# Side-chain replacements in a minibinder against a HIT domain-containing protein

The target is a HIT domain-containing protein from Actinomycetota.

Target sequence: MHRYPQVTVRLNPKWWPGTPGNLLVVPHAHHENLFDLPLDLAEPLHRATRDAAIALKRALDCEGVSTRQHNEPAGHQDVWHYHVHVFPRYTDDGLYGSHGAWASAEEMSAMADRIRSAWPS

Starting binder sequence: GMLTKAEREARFEEYRARFDALVDDEGLTDVAALDRLSSQLEGPDQNDALEVWIEAPADNEGVFFIDSFQ

Folding the sequences together gives this model.
Amino acid sequence: MHRYPQVTVRLNPKWWPGTPGNLLVVPHAHHENLFDLPLDLAEPLHRATRDAAIALKRALDCEGVSTRQHNEPAGHQDVWHYHVHVFPRYTDDGLYGSHGAWASAEEMSAMADRIRSAWPS
Amino acid sequence: GMLTKAEREARFEEYRARFDALVDDEGLTDVAALDRLSSQLEGPDQNDALEVWIEAPADNEGVFFIDSFQ
Repeated sequence: MHRYPQVTVRLNPKWWPGTPGNLLVVPHAHHENLFDLPLDLAEPLHRATRDAAIALKRALDCEGVSTRQHNEPAGHQDVWHYHVHVFPRYTDDGLYGSHGAWASAEEMSAMADRIRSAWPS
Repeated sequence: GMLTKAEREARFEEYRARFDALVDDEGLTDVAALDRLSSQLEGPDQNDALEVWIEAPADNEGVFFIDSFQ
């Protein structure tokens, strides 16, 4: 059973090394990016994004949270299904100049448990 | 260059079929299937595995669905 009828939140298998833990907020319906996204999905996506950010702060005690959503190749869109990244931030975390890396299944499982346990009611 | 929409859709369908075979025919969990598929790809092709992960059905109860509950 999922908390959001039109949206799924799942752990991203790729993380930036200085900011482990990266969530994907994804509509069930296929829309390629922001330009294709129906406005009636805006509120459900925002609600899940906000809950995800709160859960990250609770679980990881991070100093900040970034959200990113990319459109078209020049906008750094690599995957053509609308998704919002939600991830922790720390002072001097080195996000610029780092490369995303695949998390192991064990790392994924442990992080998912931490975040799920901290999810707002 | 840049792939057309039709080319992107054809690549997605290919990688989705490979992911589905790992789950349905080999009995892997979604996470294990993603791990296997991503290990078979090089460089930019790994984005196709991520697309399959992003578009995985919402009724899948894998360990990494954060918003799932019983």

Nothing here is measured in a lab: every structure and every effect on binding is a computed prediction.

1. Predicted binding with M2P and Q46P worsens. In the starting design, binder M2 rests against target P73, and binder Q46, in helix 3, hydrogen-bonds to target W102. The variant cannot be placed reliably on the target. Proline lacks glutamine's side-chain amide and can strain a helix, which may matter, but the two replacements are not tested separately. The start remains the working design.

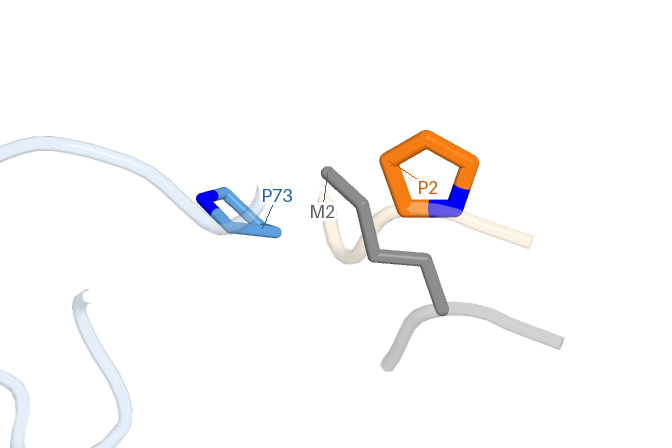
M2P beside target P73, with the old side chain in gray, the new one in orange and the target in blue. Only one of the repeated predictions is pictured each time, with dashes for its possible hydrogen bonds; some don't hold up in repeat predictions, and the text doesn't count them.

2. Should the binder carry I54E and F64W, its affinity for the target is expected to fall. Binder I54, in helix 3, nestles among target L24, V26, V79, H81 and H83, while F64, on the binder's strand, pairs backbones with target L11 and touches M108 and S109. No dependable bound arrangement emerges. Burying a charge in a largely nonpolar site is a plausible cost, though the bulkier tryptophan may contribute. Neither replacement is kept.

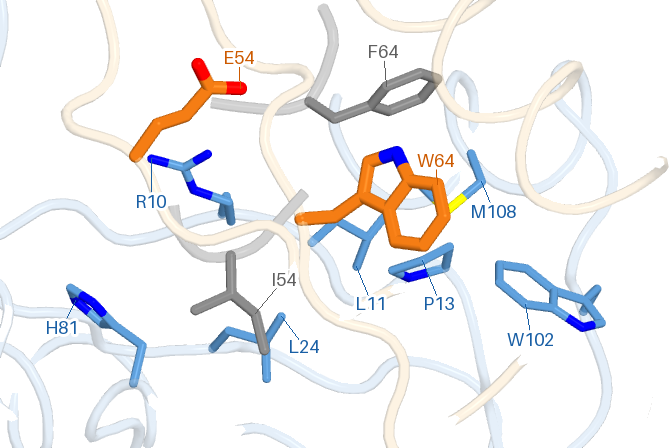
I54E and F64W laid onto the earlier pose, with target residues including L11, L24, H81 and M108.

3. F65T against the working design is a tie in predicted binding. Binder F65, on the strand, lies against target R10 and hydrogen-bonds through its backbone to target R116, whereas threonine only grazes target T8 and V9. The ring seems dispensable in this setting, perhaps because threonine suits a strand. F65 stays.

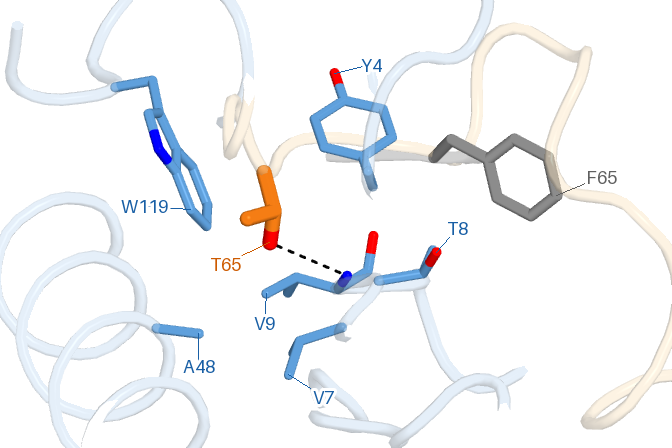
F65T with the old binder laid onto the new pose, near target Y4, T8, V9 and W119.

4. Modeling suggests that, with F65D and I66V, the binder retains its affinity. Binder D65 leaves target R10 for H2 and Y4, hydrogen-bonding to H2. Binder I66 fills a pocket lined by target V9, L23, A112 and W119, but V66 makes no lasting contact. Instead, binder F64 takes over the backbone pairing with target V9 and reaches W119. The strand appears to slide so that another hydrophobic residue compensates. The working design is unchanged.

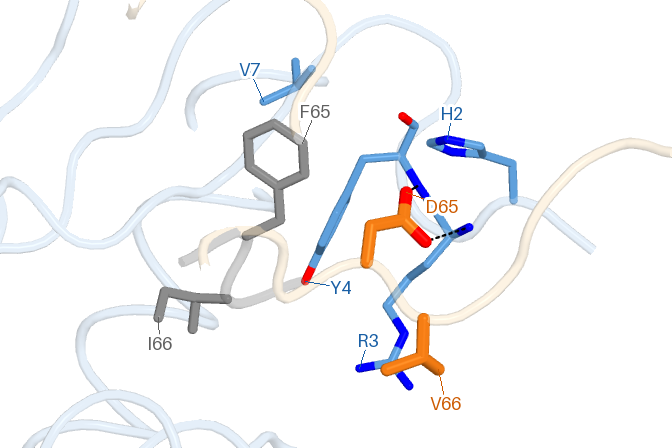
F65D and I66V with the old binder laid onto the new pose, beside target H2, R3, Y4 and V7.

5. With E51Q and I66S, the modeled complex seems more tightly bound. In helix 3, binder Q51 keeps the glutamate's contact with target V79, adds W80 and hydrogen-bonds to the W80 backbone, possibly because an amide can donate hydrogen bonds. Binder S66 only brushes the target's N-terminal stretch, and binder F65 now fills the pocket and pairs with target V9. Either the new bond or the shifted strand could explain the gain. Both replacements enter the working design.

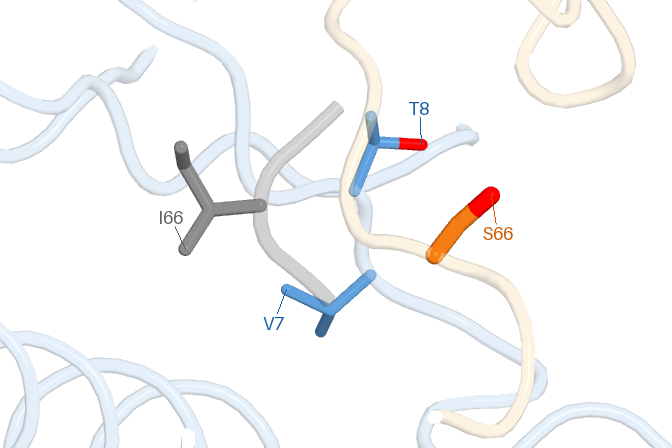
I66S with the old binder laid onto the new pose, next to target V7 and T8.

6. Applied to the working design, L50A and I54L are predicted to be binding-neutral. Both lie in helix 3. Alanine gives up the leucine's contacts with target P13, K14 and W102 and hardly reaches V79, while binder L54 keeps target V26, H81 and H83 but loses L24 and V79. The binder shifts, bringing its K5 to target E32 and its D35 to target W102, which may offset the losses. The pair is not carried forward.

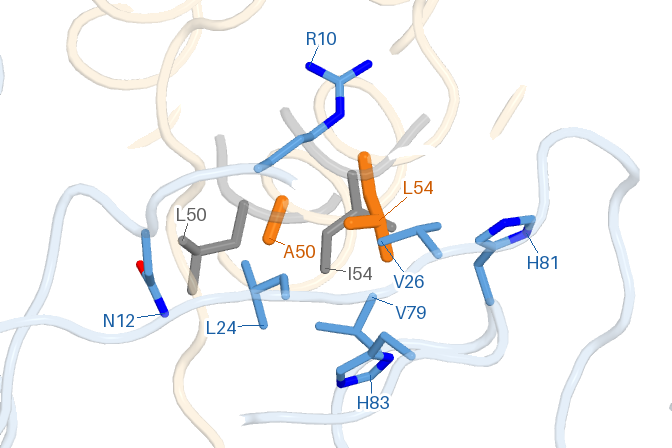
L50A and I54L with target residues including L24, V26, V79, H81 and H83.

7. Computed binding with F64I worsens. In the working design, binder F64 leans on target R10 while its neighbor F65 holds the pocket. The variant yields no trustworthy complex, so there are no new contacts to compare. A flat ring may suit the arginine better than a branched chain does while the strand sits this way. The variant is set aside.

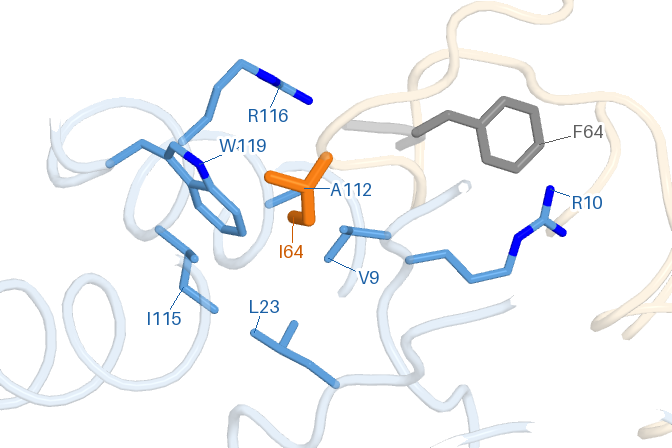
F64I with target V9, R10, L23, A112, I115, R116 and W119.

8. Should the binder carry E55R, its predicted affinity holds steady. Binder E55, in helix 3, hydrogen-bonds to target H30 and H81, and arginine touches both without those bonds. The binder also shifts, and its K5 gains a salt bridge with target D36. A long side chain covering both histidines, helped by that new bridge, may make up the difference. E55 stays.

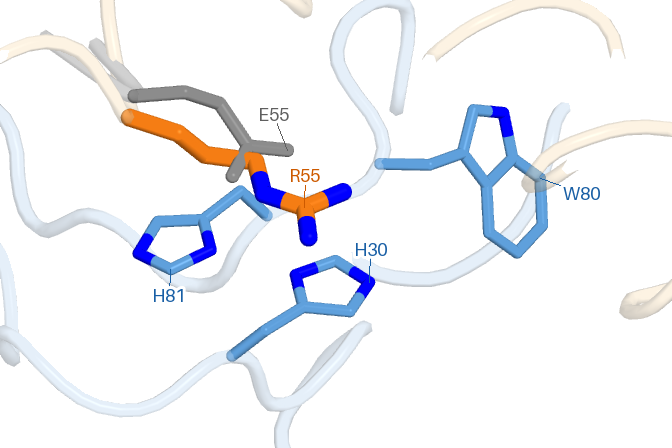
E55R beside target H30, W80 and H81.

9. A49P against the working design gives a large advantage in predicted binding to the working design. Binder A49 only skims target W102, so little direct contact is at stake, yet the variant finds no convincing placement. Proline cannot donate a backbone hydrogen bond and probably distorts helix 3, which presents many of the binder's interface residues. Alanine is retained.

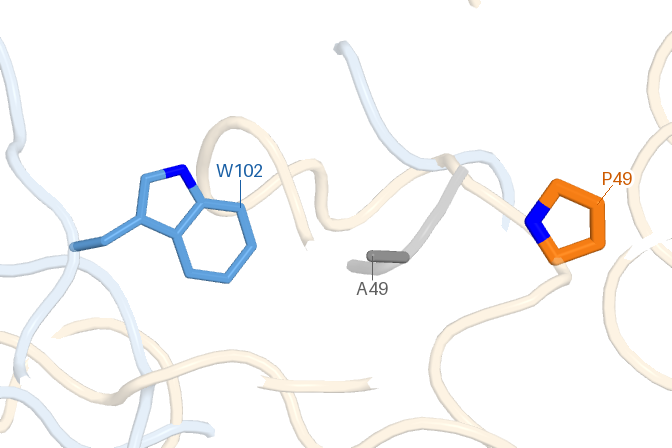
A49P laid onto the earlier pose, near target W102.

10. Modeling suggests that, with R8F and Q51A, the binder loses affinity. Binder R8, in helix 1, forms a salt bridge with target E32 and lies against W80, while binder Q51 bonds to the backbone of that same tryptophan. Neither new side chain can make those polar interactions, and the variant's position on the target is uncertain. Either loss could be responsible, and both replacements are dropped.

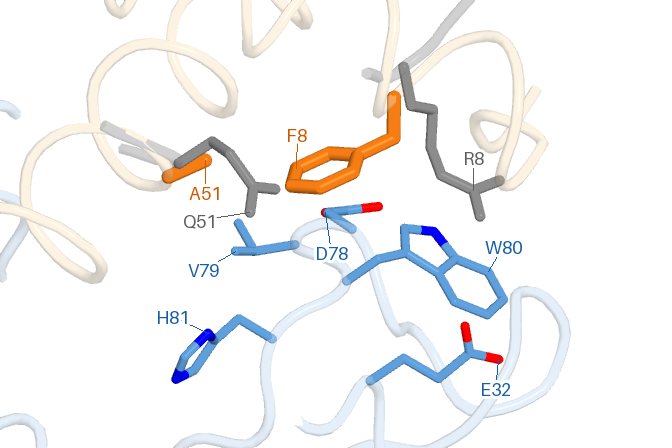
R8F and Q51A with target E32, D78, V79, W80 and H81.

11. With F64H and F65S, the predicted complex seems more loosely bound. Binder F64 contacts target R10, and binder F65 is enclosed by target residues including V9, L23, A112, I115 and W119. No reliable arrangement is found for the variant. Position 65 tolerates polar residues in the starting design, but with S66 already present this pair leaves positions 64 to 66 all polar, presumably with nothing to fill the pocket. Neither is adopted.

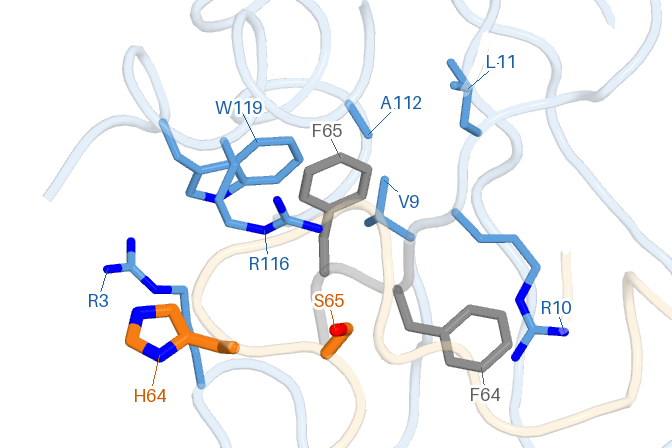
F64H and F65S laid onto the earlier pose, with target residues including V9, R10, A112 and W119.

12. Applied to the working design, I54L and F64I are predicted to favor binding. Binder I64 moves from target R10 into the pocket of V9, L23, A112, I115, R116 and W119, with backbone hydrogen bonds to V9 and R116. Binder L54 keeps target V26, H81 and H83 but releases V79 and L24, and binder W53 picks up the latter. Since F64I alone is unfavorable and I54L is neutral alongside L50A, the two seem to cooperate, perhaps by letting helix and strand settle together. Both join the working design.

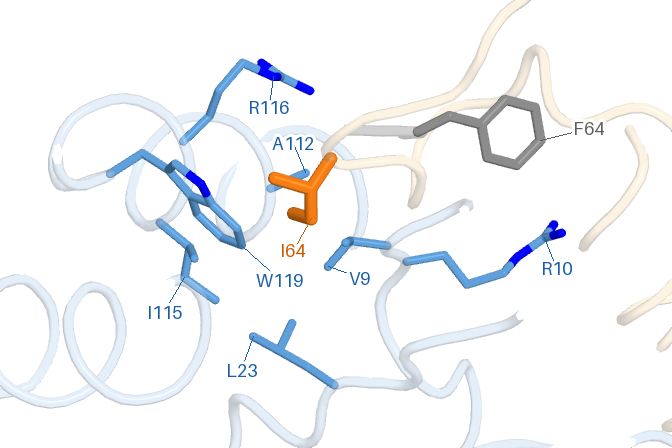
F64I among target V9, R10, L23, A112, I115, R116 and W119.

13. Predicted binding with E55S worsens. Binder E55 lies against target H30 and H81 and hydrogen-bonds to both, whereas serine scarcely reaches H81. Binder D67 gains bonds to the target's backbone at R3 and Y4, apparently without compensating. Given the earlier tolerance of arginine, reach seems to matter more here than negative charge. Glutamate is kept.

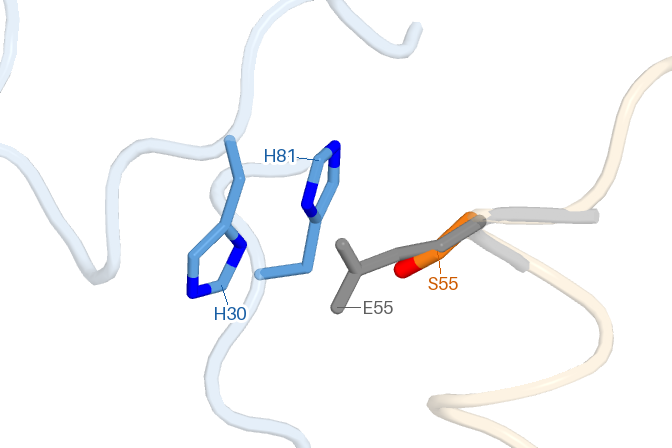
E55S beside target H30 and H81.

14. Should the binder carry L50E, its affinity is expected to fall sharply. Binder L50 now sits against target V79, and the glutamate variant has no well-defined bound position. Alanine is tolerated here in an earlier paired variant, so lost bulk is a less likely cause than a carboxylate pressed against a nonpolar surface, possibly near target D78. Leucine stays.

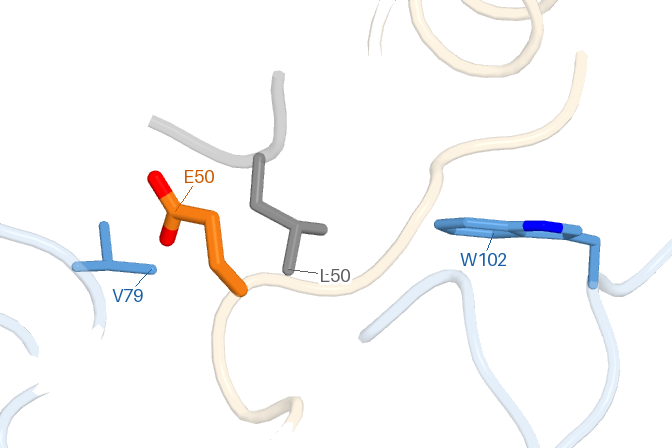
L50E laid onto the earlier pose, with target V79 and W102.

15. E61W against the working design leaves the advantage in computed binding with the working design. Binder E61, in the loop before the strand, touches target A105 and M108. Tryptophan keeps both and adds a hydrogen bond to the A105 backbone, but binder W53 loses target L24 and binder L54 loses target H81. Accommodating the large ring may disturb helix 3. The replacement is not kept.

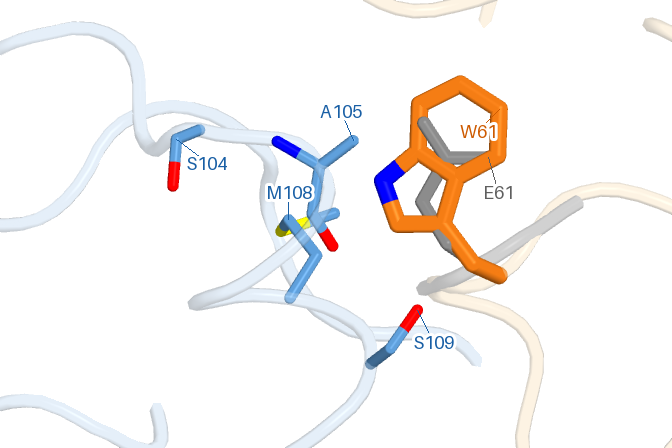
E61W next to target S104, A105, M108 and S109.

16. Modeling suggests that, with S38V and E55Y, the binder loses affinity. In helix 2, valine touches target W102 just as serine does. Tyrosine keeps a hydrogen bond to target H81 but loses H30, and binder L54 parts from target H83. Losing H30 echoes the serine variant and points to position 55, although a cost from S38V cannot be excluded. The working design stands.

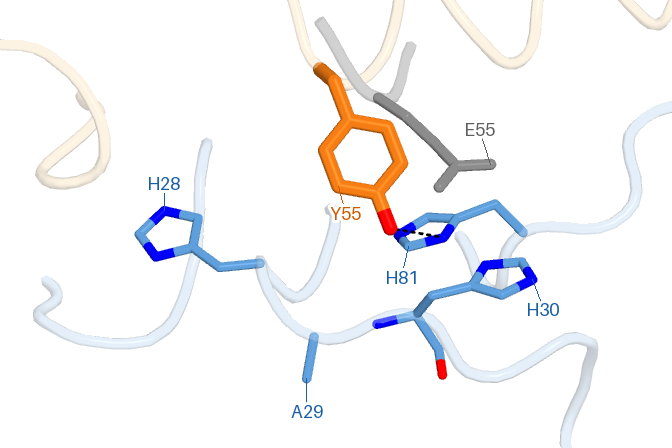
E55Y with target H28, A29, H30 and H81.

17. With D35R, the computed complex seems more tightly bound. Binder D35, in helix 2, touches and hydrogen-bonds to target W102, and arginine keeps the contact without the bond. A long, positively charged side chain can lie favorably against an aromatic ring, which may explain the gain, though several contacts elsewhere also change. R35 is carried forward.

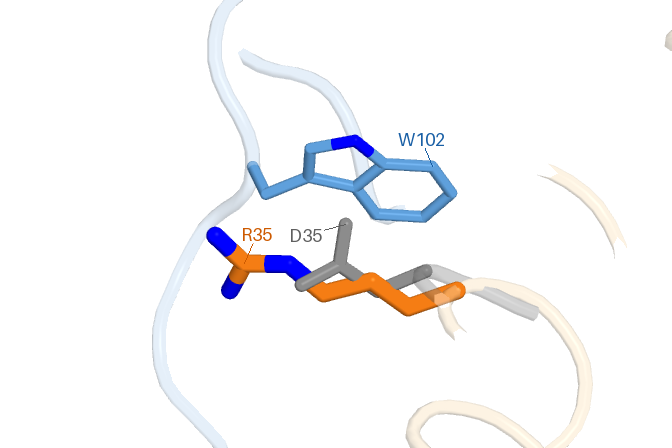
D35R beside target W102.

18. Applied to the working design, D48V is predicted to favor binding. Neither residue at this helix 3 position makes a persistent target contact, so direct contacts do not explain the result. Elsewhere, binder K5 gains a salt bridge with target E32 and binder L54 regains target H81. Removing an aspartate might steady the helix or ease charge repulsion. V48 enters the working design.

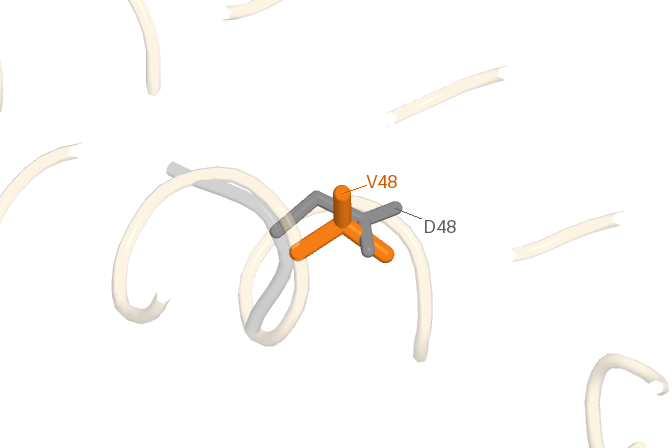
D48V, with no target residue close enough to be drawn.

19. Modeled binding with R8L worsens. Leucine preserves the arginine's contact with target W80 but cannot form its salt bridge with target E32, and the bridge between binder D30 and target R10 also disappears. Nonpolar contact alone therefore seems insufficient at this position. R8 stays.

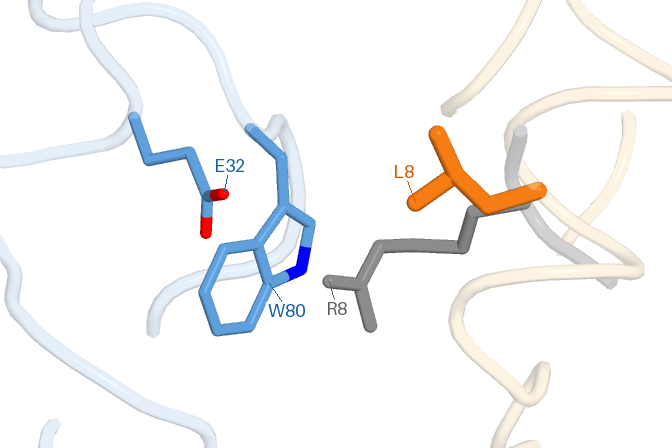
R8L beside target E32 and W80.

The best design overall is variant 18, which carries D35R, D48V, E51Q, I54L, F64I and I66S. It is predicted to bind far better than the start, and its interface is modeled with confidence.

Final binder sequence: GMLTKAEREARFEEYRARFDALVDDEGLTDVAALRRLSSQLEGPDQNVALQVWLEAPADNEGVIFSDSFQ

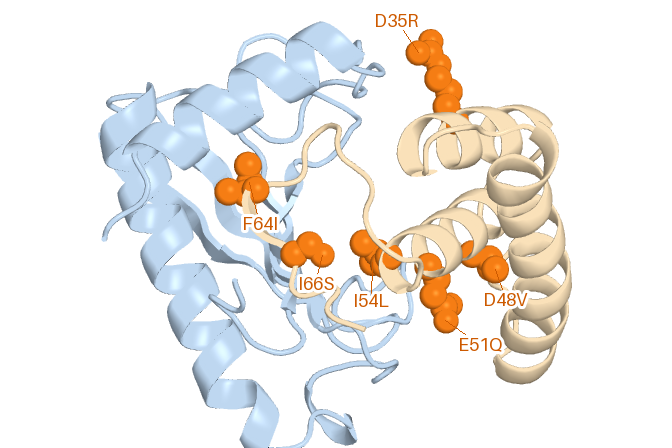
The whole final complex, with the target in pale blue, the binder in pale orange and the side chains that differ from the start as orange spheres.

The predictions favor a binder strand that pairs with target V9 and sets a hydrophobic side chain in the pocket formed with target A112, I115 and W119. Binder position 64, 65 or 66 can supply it as the strand slides, and the best arrangement uses I64 in combination with L54. On helix 3, they favor nonpolar residues at binder positions 50 and 54, facing target V79 and the V26, H81 and H83 patch respectively. Binder W53, never varied, covers target R10, P13 and L24. Binder Q51 meets target W80, though its benefit is not separated from that of I66S.

Around this core, the predictions favor long polar side chains: glutamate at binder position 55 reaching both target H30 and H81, arginine at 8 for target E32 and W80, and arginine at 35 against target W102. Valine is preferred to aspartate at binder position 48, away from direct contact. They argue against proline in helix 3, a carboxylate at 50 and probably at 54, an entirely polar stretch from 64 to 66, a short side chain at 55, tryptophan at 61 and the loss of the positive charge at 8.